Target, a Cro/Cl family transcriptional regulator: MNTKQLKRAIFLAGGQTNLAKQVGLSQPYIWNWLNRDRCVPAEFVIPVCKATDWEVTPNQLRPDIYPNQSDGIPTKKSGKAA

Starting antibody Fv (heavy chain H: and light chain L:, each numbered sequentially): VH: QVQLVQSGAEVKKPGSSVKVSCKASGGSVVGYAISWVRQAPGQGLEWMGWILSTLDAENYAQKFQGRVIITADESSNTAYMELNSLKSEDTAVYYCAKPENFNDENLLVHFNFALGIWGQGTMVTVSS VL: DIVLTQTPLSLPVSLGDQASISCRSSQSFLSSNGNDRLHWYLQKPGQSPKLLIYKVSNRFSGVPDRFSGSGSGTDFTLKISRVEAEDLGVYFCSQVGKPPRTTFGAGTKLELK

Folding the sequences together gives this model.
Amino acid sequence: MNTKQLKRAIFLAGGQTNLAKQVGLSQPYIWNWLNRDRCVPAEFVIPVCKATDWEVTPNQLRPDIYPNQSDGIPTKKSGKAA
Amino acid sequence: QVQLVQSGAEVKKPGSSVKVSCKASGGSVVGYAISWVRQAPGQGLEWMGWILSTLDAENYAQKFQGRVIITADESSNTAYMELNSLKSEDTAVYYCAKPENFNDENLLVHFNFALGIWGQGTMVTVSS
Amino acid sequence: DIVLTQTPLSLPVSLGDQASISCRSSQSFLSSNGNDRLHWYLQKPGQSPKLLIYKVSNRFSGVPDRFSGSGSGTDFTLKISRVEAEDLGVYFCSQVGKPPRTTFGAGTKLELK
């Protein structure tokens, strides 16, 4: 997993605690993803991307699950294509 | 500890470009979330965008999208804001700034993006 | 886009007065974690802005306790319990959205009568 993209998502969300709250978890889960597991669980990929207003994409977090750049991104997402 | 020092004043013609520099001390500029804010004479503050180079993250205000390019250079420890297609309305003091409590190594801290460290400002004048 | 409306735009005071500055947003920007990223800055003449209050009510380092912030939803207030000469200048509120994009209010000039 590309930990740089998870770090980017954490930054955009305003820190580990802020991201955790946005995805319905506590901060230790985010810490474990970053430092222990070094991956975002499949079921949390979309919630994390939503928390960044799709600035971080499913392909960037889990290319093994979302192999194409637009995979998992809602159609008609205005203002987020760039 | 952390200081941001900006380049000197500039006078530009309409249609040209300006590139303002912001040199960091007390750390590596690429590890900071550097923001750019401008202030036209007698007017308020207007946010332009930010960059965090180590995470390939950037964001621009809609008003400046397509005209502003914010970059950072690790070797000179300097961030840059380039504004293209200048108009007289772009006459302003341009500030660089950064949040206080950012640390990109652990990301544990709560980031509020409040701008605690500011450069001294760079006057850019656009006139015929 | 969120618009921040500050009132008053000019606030003449005498030293020792209580001062109150309002910041109203055009829409709620409460983050999904329940925190308002609403900040206050002071810009003294000829100087860069300086952070005063962050997240509605938290005083930045070195800010005297005569400064207090409050509010929620769309209505926020900065209060100065006893104005001193060093407090004169222009006060700006700002908000930070998601992803982090900043909007500033137009400013309130605190000045002597």

All structures and outcomes described here were predicted computationally, and none was measured experimentally.

## Candidate 1

H:V109L enlarged a CDR-H3 valine that only grazed target G15. Here the substitution lowered predicted binding and was dropped. The complex could not be modelled reliably, so no contact explained the loss.

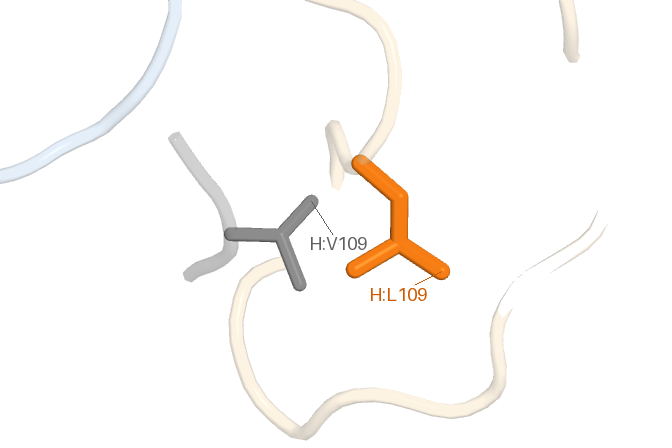
H:V109L overlaid on the earlier pose, with the old side chain gray and the new one orange; target residues, otherwise blue, are too distant to appear. These views use one predicted model apiece and draw its polar contacts as dashes; the discussion ignores those that don't recur across predictions.

## Candidate 2

H:L55I altered a CDR-H2 leucine that rested against target K7 and R8. In the model, it seemed to hurt binding, and leucine was retained. No dependable pose emerged. Isoleucine branches nearer the backbone and may have fitted less well against the aliphatic stems of these basic residues.

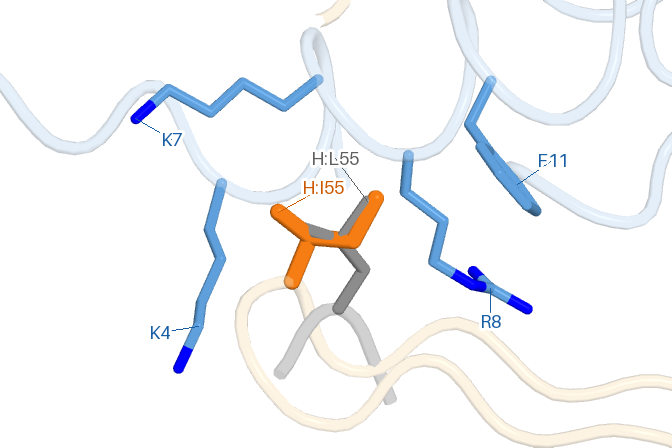
H:L55I with target K4, K7, R8 and F11.

## Candidate 3

H:N59D and H:F111H were introduced together. H:N59 brushed target E55, while H:F111 lay against target F11, G14 and G15. Placed in the best design so far, the pair appeared unfavorable to predicted binding and was discarded. The pose was uncertain. Repulsion from E55 or a more polar ring beside F11 could have contributed, but neither change was examined alone.

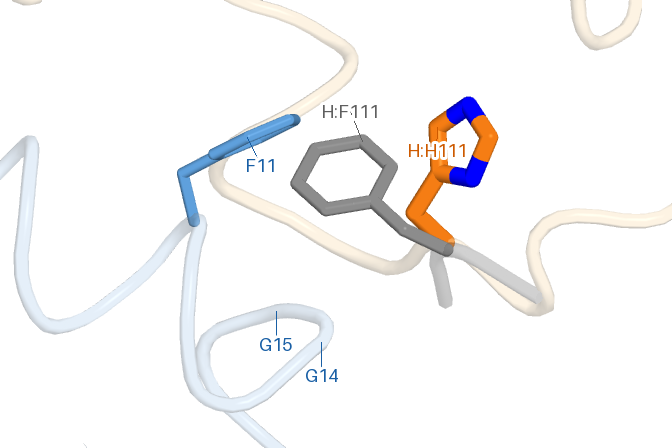
H:F111H with target F11, G14 and G15.

## Candidate 4

H:L55D and H:V109Y replaced the leucine against target K7 and R8 and the valine bordering target G15. Here the substitutions reduced predicted binding, so the starting design remained in place. No reliable contacts could be assigned. Aspartate offered a complementary charge but may have sacrificed useful nonpolar packing, and the bulky tyrosine could also have been responsible.

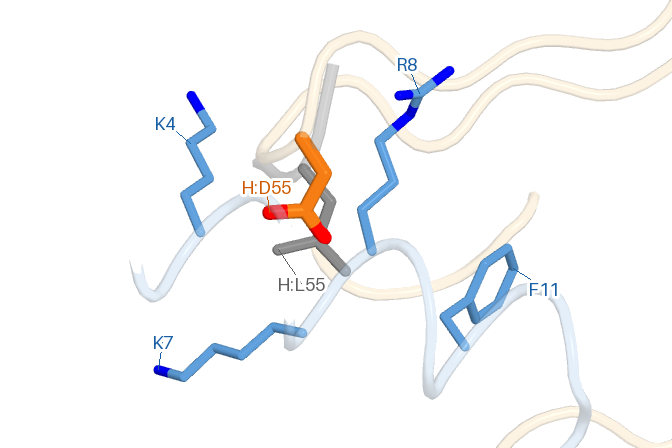
H:L55D overlaid on the earlier pose, with target K4, K7, R8 and F11.

## Candidate 5

L:G34S added a side chain at a CDR-L1 position without persistent target contact. As modelled, it seemed neutral for binding and was not adopted. The serine also stayed clear of the target. Elsewhere, L:R37 gained a hydrogen bond to the backbone of target A13 and H:F111 lost its packing against target G15, changes that may have offset each other.

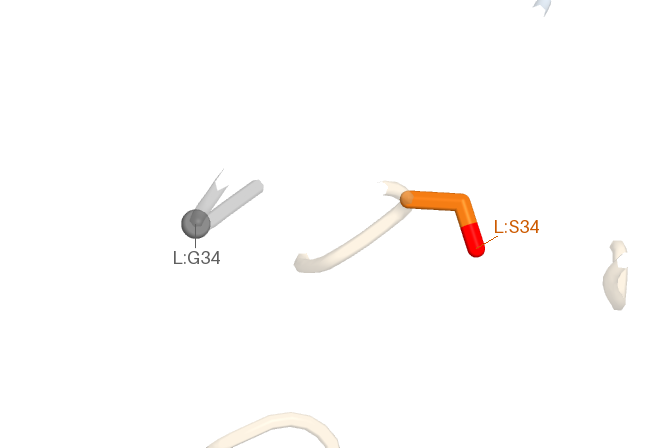
L:G34S with the earlier binder overlaid on the new pose and no target residue within range.

## Candidate 6

H:L108V and L:S32I changed a leucine that skimmed target Q16 and a serine with no lasting target contact. The pair appeared inconsequential for predicted binding and was set aside. H:V108 only brushed target Q16 and Q27, and L:I32 found no partner, consistent with little change at the interface.

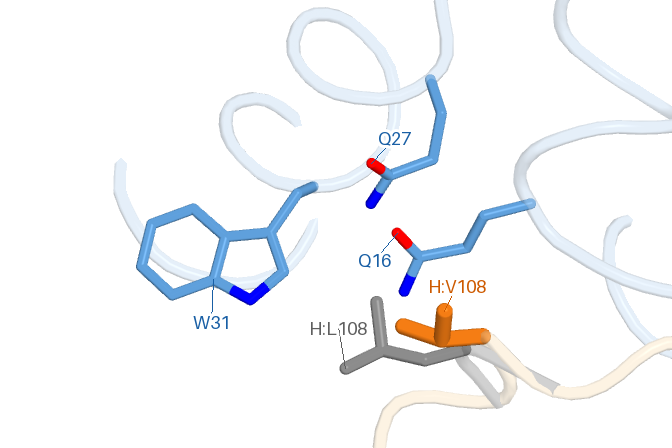
H:L108V with target Q16, Q27 and W31.

## Candidate 7

L:S32A and L:P100N replaced the same unengaged serine and a CDR-L3 proline lying against target L12. Here the substitutions raised predicted binding, and both were carried forward. L:A32 packed against target Q22 and hydrogen-bonded through its backbone to target N18, while L:N100 bonded to the backbone of target F11. The small alanine may have let CDR-L1 approach, and asparagine supplied an amide that proline lacked. Their separate contributions were unresolved.

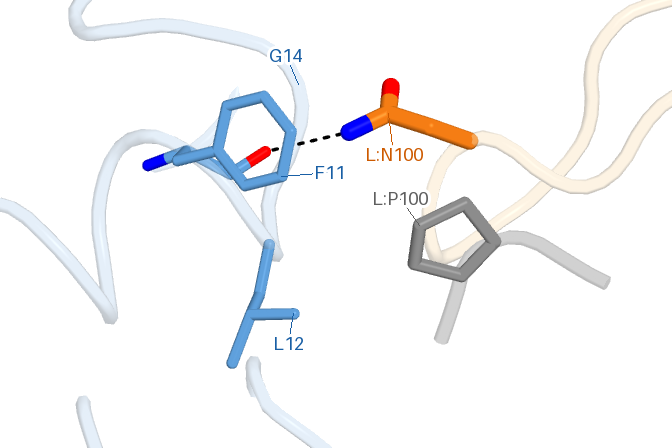
L:P100N with target F11, L12 and G14.

## Candidate 8

H:L55F replaced the leucine that now contacted target K7, R8 and F11. By prediction, it seemed to hurt binding severely and was rejected. The binder could not be placed with confidence. Together with the isoleucine result, this suggested that the site depended on the shape of leucine as well as its hydrophobicity.

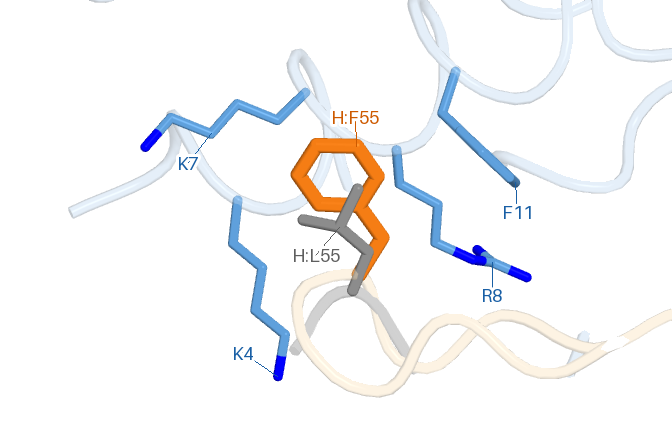
H:L55F overlaid on the earlier pose, with target K4, K7, R8 and F11.

## Candidate 9

L:S31D changed a CDR-L1 serine that scarcely reached target N18. Added to the best design so far, it appeared favorable to predicted binding and was kept. L:D31 packed against N18 and hydrogen-bonded to it, plausibly because the longer carboxylate side chain could reach the amide. In addition, L:A32 contacted target K21, and L:N33 bonded to target N18 and the T17 backbone. These gains apparently outweighed the loss of packing between H:L55 and target F11.

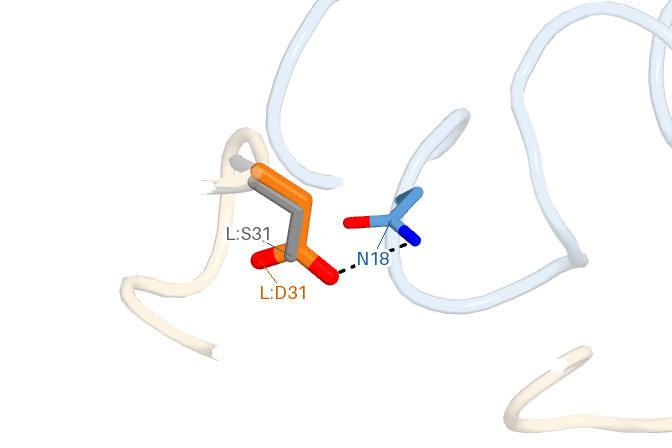
L:S31D with target N18.

## Candidate 10

H:D56E lengthened a CDR-H2 aspartate that packed against target K4, formed a salt bridge with it, and hydrogen-bonded through its backbone to target R8. Here the substitution sharply lowered predicted binding, and aspartate was retained. No trustworthy pose was obtained. Because charge was conserved, the extra methylene probably disturbed the geometry of the interaction.

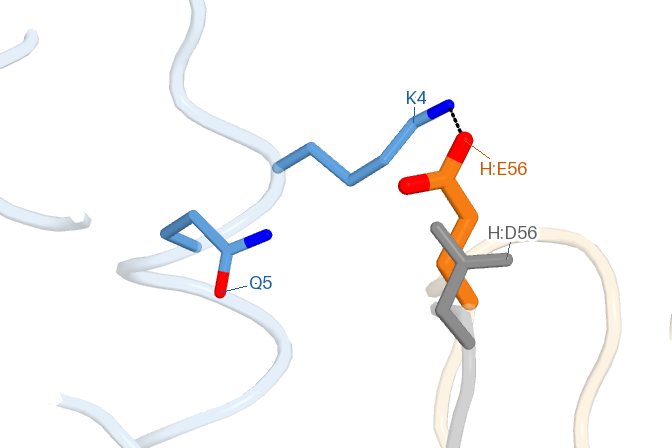
H:D56E with target K4 and Q5.

## Candidate 11

H:L108F replaced a CDR-H3 leucine in marginal contact with target G15 and Q16. In the calculation, it seemed to help binding and was incorporated. Phenylalanine made the same marginal contacts, which left the gain unexplained.

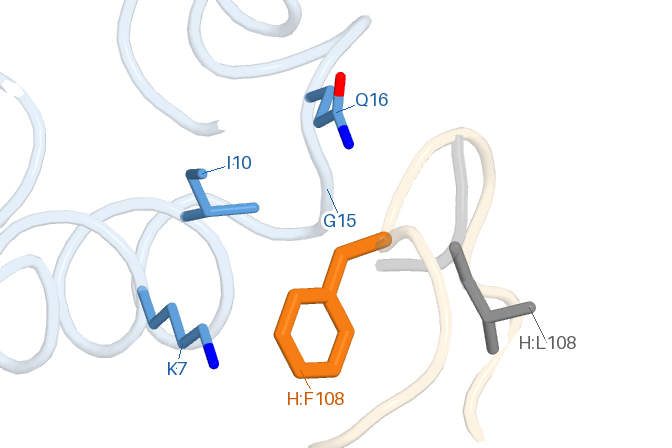
H:L108F with target K7, I10, G15 and Q16.

## Candidate 12

H:F102M removed a CDR-H3 ring that lay against target F11. In the best design so far, it appeared to make little difference to predicted binding and was not kept. Methionine held no stable target contact. H:H110 lost its packing against target T17, and L:N33 lost its packing and backbone hydrogen bond with target N18. However, H:F108 now reached F11, possibly compensating.

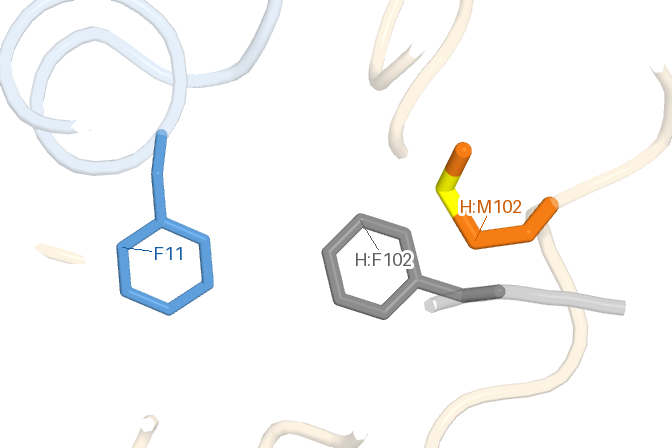
H:F102M with target F11.

## Candidate 13

H:P99A replaced a CDR-H3 proline with no sustained target contact. Here the substitution greatly weakened predicted binding and was discarded. Alanine was likewise unengaged, and H:F102 lost its packing against target F11. Since that loss had been tolerated in candidate 12, a broader role for proline in shaping the loop seemed the likelier explanation.

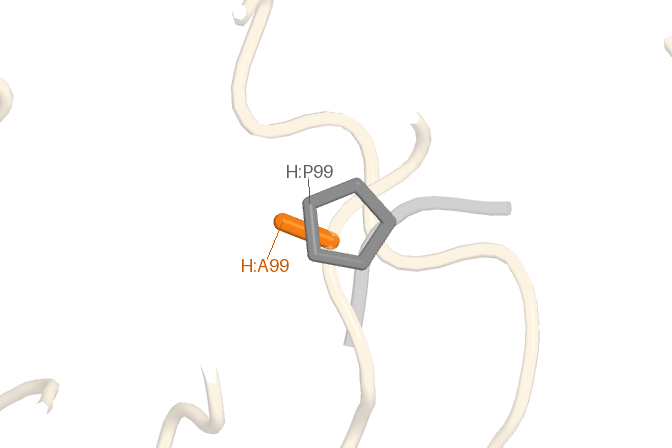
H:P99A with the earlier binder overlaid on the new pose and no target residue near enough to show.

## Candidate 14

H:T54S and L:P99L changed a threonine that grazed target K4 and a proline resting on target L12. As computed, the pair seemed to help binding, and both were retained. H:S54 still only grazed K4, whereas L:L99 contacted target T52 as well as L12. L:K98 lost hydrogen bonds to target Q22 and the A51 backbone. Wider nonpolar packing by leucine was a plausible cause of the gain, although neither substitution was isolated.

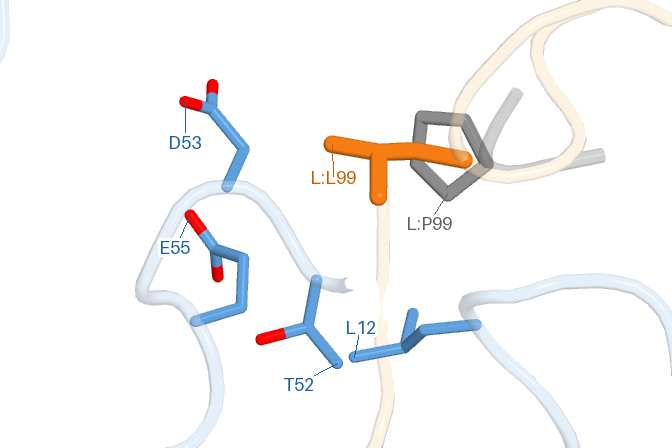
L:P99L with target L12, T52, D53 and E55.

## Candidate 15

H:F102R and H:E105D replaced a ring against target F11 and a glutamate with no regular target partner. Together they appeared inconsequential for predicted binding and were not adopted. Neither new residue engaged the target steadily. L:N33 gained packing against target K21, but hydrogen bonds were lost from H:V109 to target Q16, and from L:D31 and the L:N33 backbone to target N18. The contacts did not readily explain this tolerance, although the H:F102 ring again seemed dispensable.

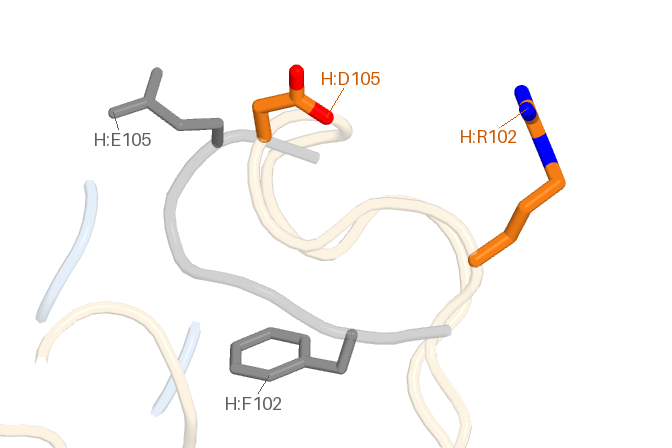
H:F102R and H:E105D with the earlier binder overlaid on the new pose and no target residue within range.

## Candidate 16

H:L52M and L:R37K altered a leucine against target F11 and an arginine that skimmed target G14. Here the substitutions kept predicted binding about level and were not carried forward. H:M52 preserved the F11 contact, and L:K37 hydrogen-bonded to the G14 backbone. H:L55, H:L107 and H:V109 gained packing against target F11, L34 and W31, respectively, while H:V109 lost its backbone bond with target Q16. These conservative changes apparently traded contacts of similar value.

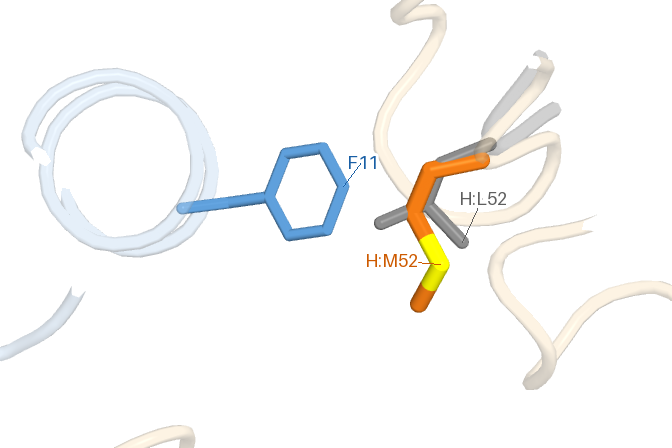
H:L52M with target F11.

## Final design and target preferences

Candidate 14 was the best design overall, with far better predicted binding than the start and a confidently modelled interface. It carried H:T54S, H:L108F, L:S31D, L:S32A, L:P99L and L:P100N.

Final sequence: VH: QVQLVQSGAEVKKPGSSVKVSCKASGGSVVGYAISWVRQAPGQGLEWMGWILSSLDAENYAQKFQGRVIITADESSNTAYMELNSLKSEDTAVYYCAKPENFNDENLFVHFNFALGIWGQGTMVTVSS VL: DIVLTQTPLSLPVSLGDQASISCRSSQSFLDANGNDRLHWYLQKPGQSPKLLIYKVSNRFSGVPDRFSGSGSGTDFTLKISRVEAEDLGVYFCSQVGKLNRTTFGAGTKLELK

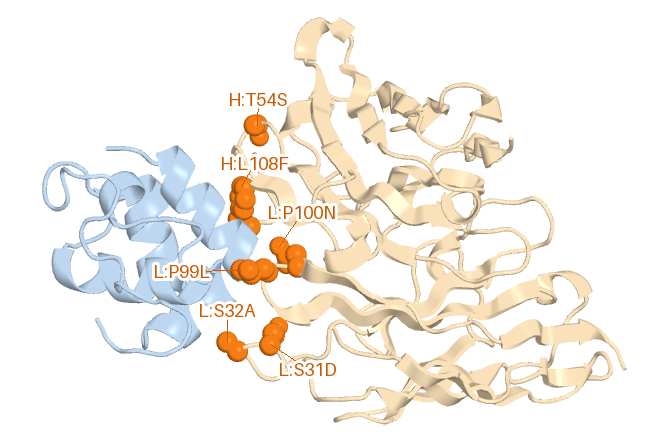
The final complex, with the target pale blue, the binder pale orange and the substituted side chains as orange spheres.

The predictions favored a nonpolar, largely aromatic enclosure for target F11, formed by H:A33, H:W50, H:L52, H:F102, H:F111 and H:F113, although H:F102 was replaceable and methionine was tolerated at H:52. Against the basic helical surface of target K4, K7 and R8, they favored leucine at H:55 and the short acid at H:56. In CDR-H3, phenylalanine was preferred at H:108, where it packed against target I10 in the final model. H:F108, H:V109 and H:F111 also formed backbone hydrogen bonds along the target stretch from G14 to T17.

In the light chain, the predictions favored aspartate at L:31, which joined L:N33 in bonding to target N18. They also favored a small L:A32 against target K21 and Q22, a nonpolar L:L99 across target L12 and T52, and the L:N100 amide at the target F11 backbone, though each arrived in a paired substitution. They argued against reshaping H:L55, lengthening H:D56, enlarging H:V109, replacing H:P99 with alanine, or combining H:N59D with H:F111H.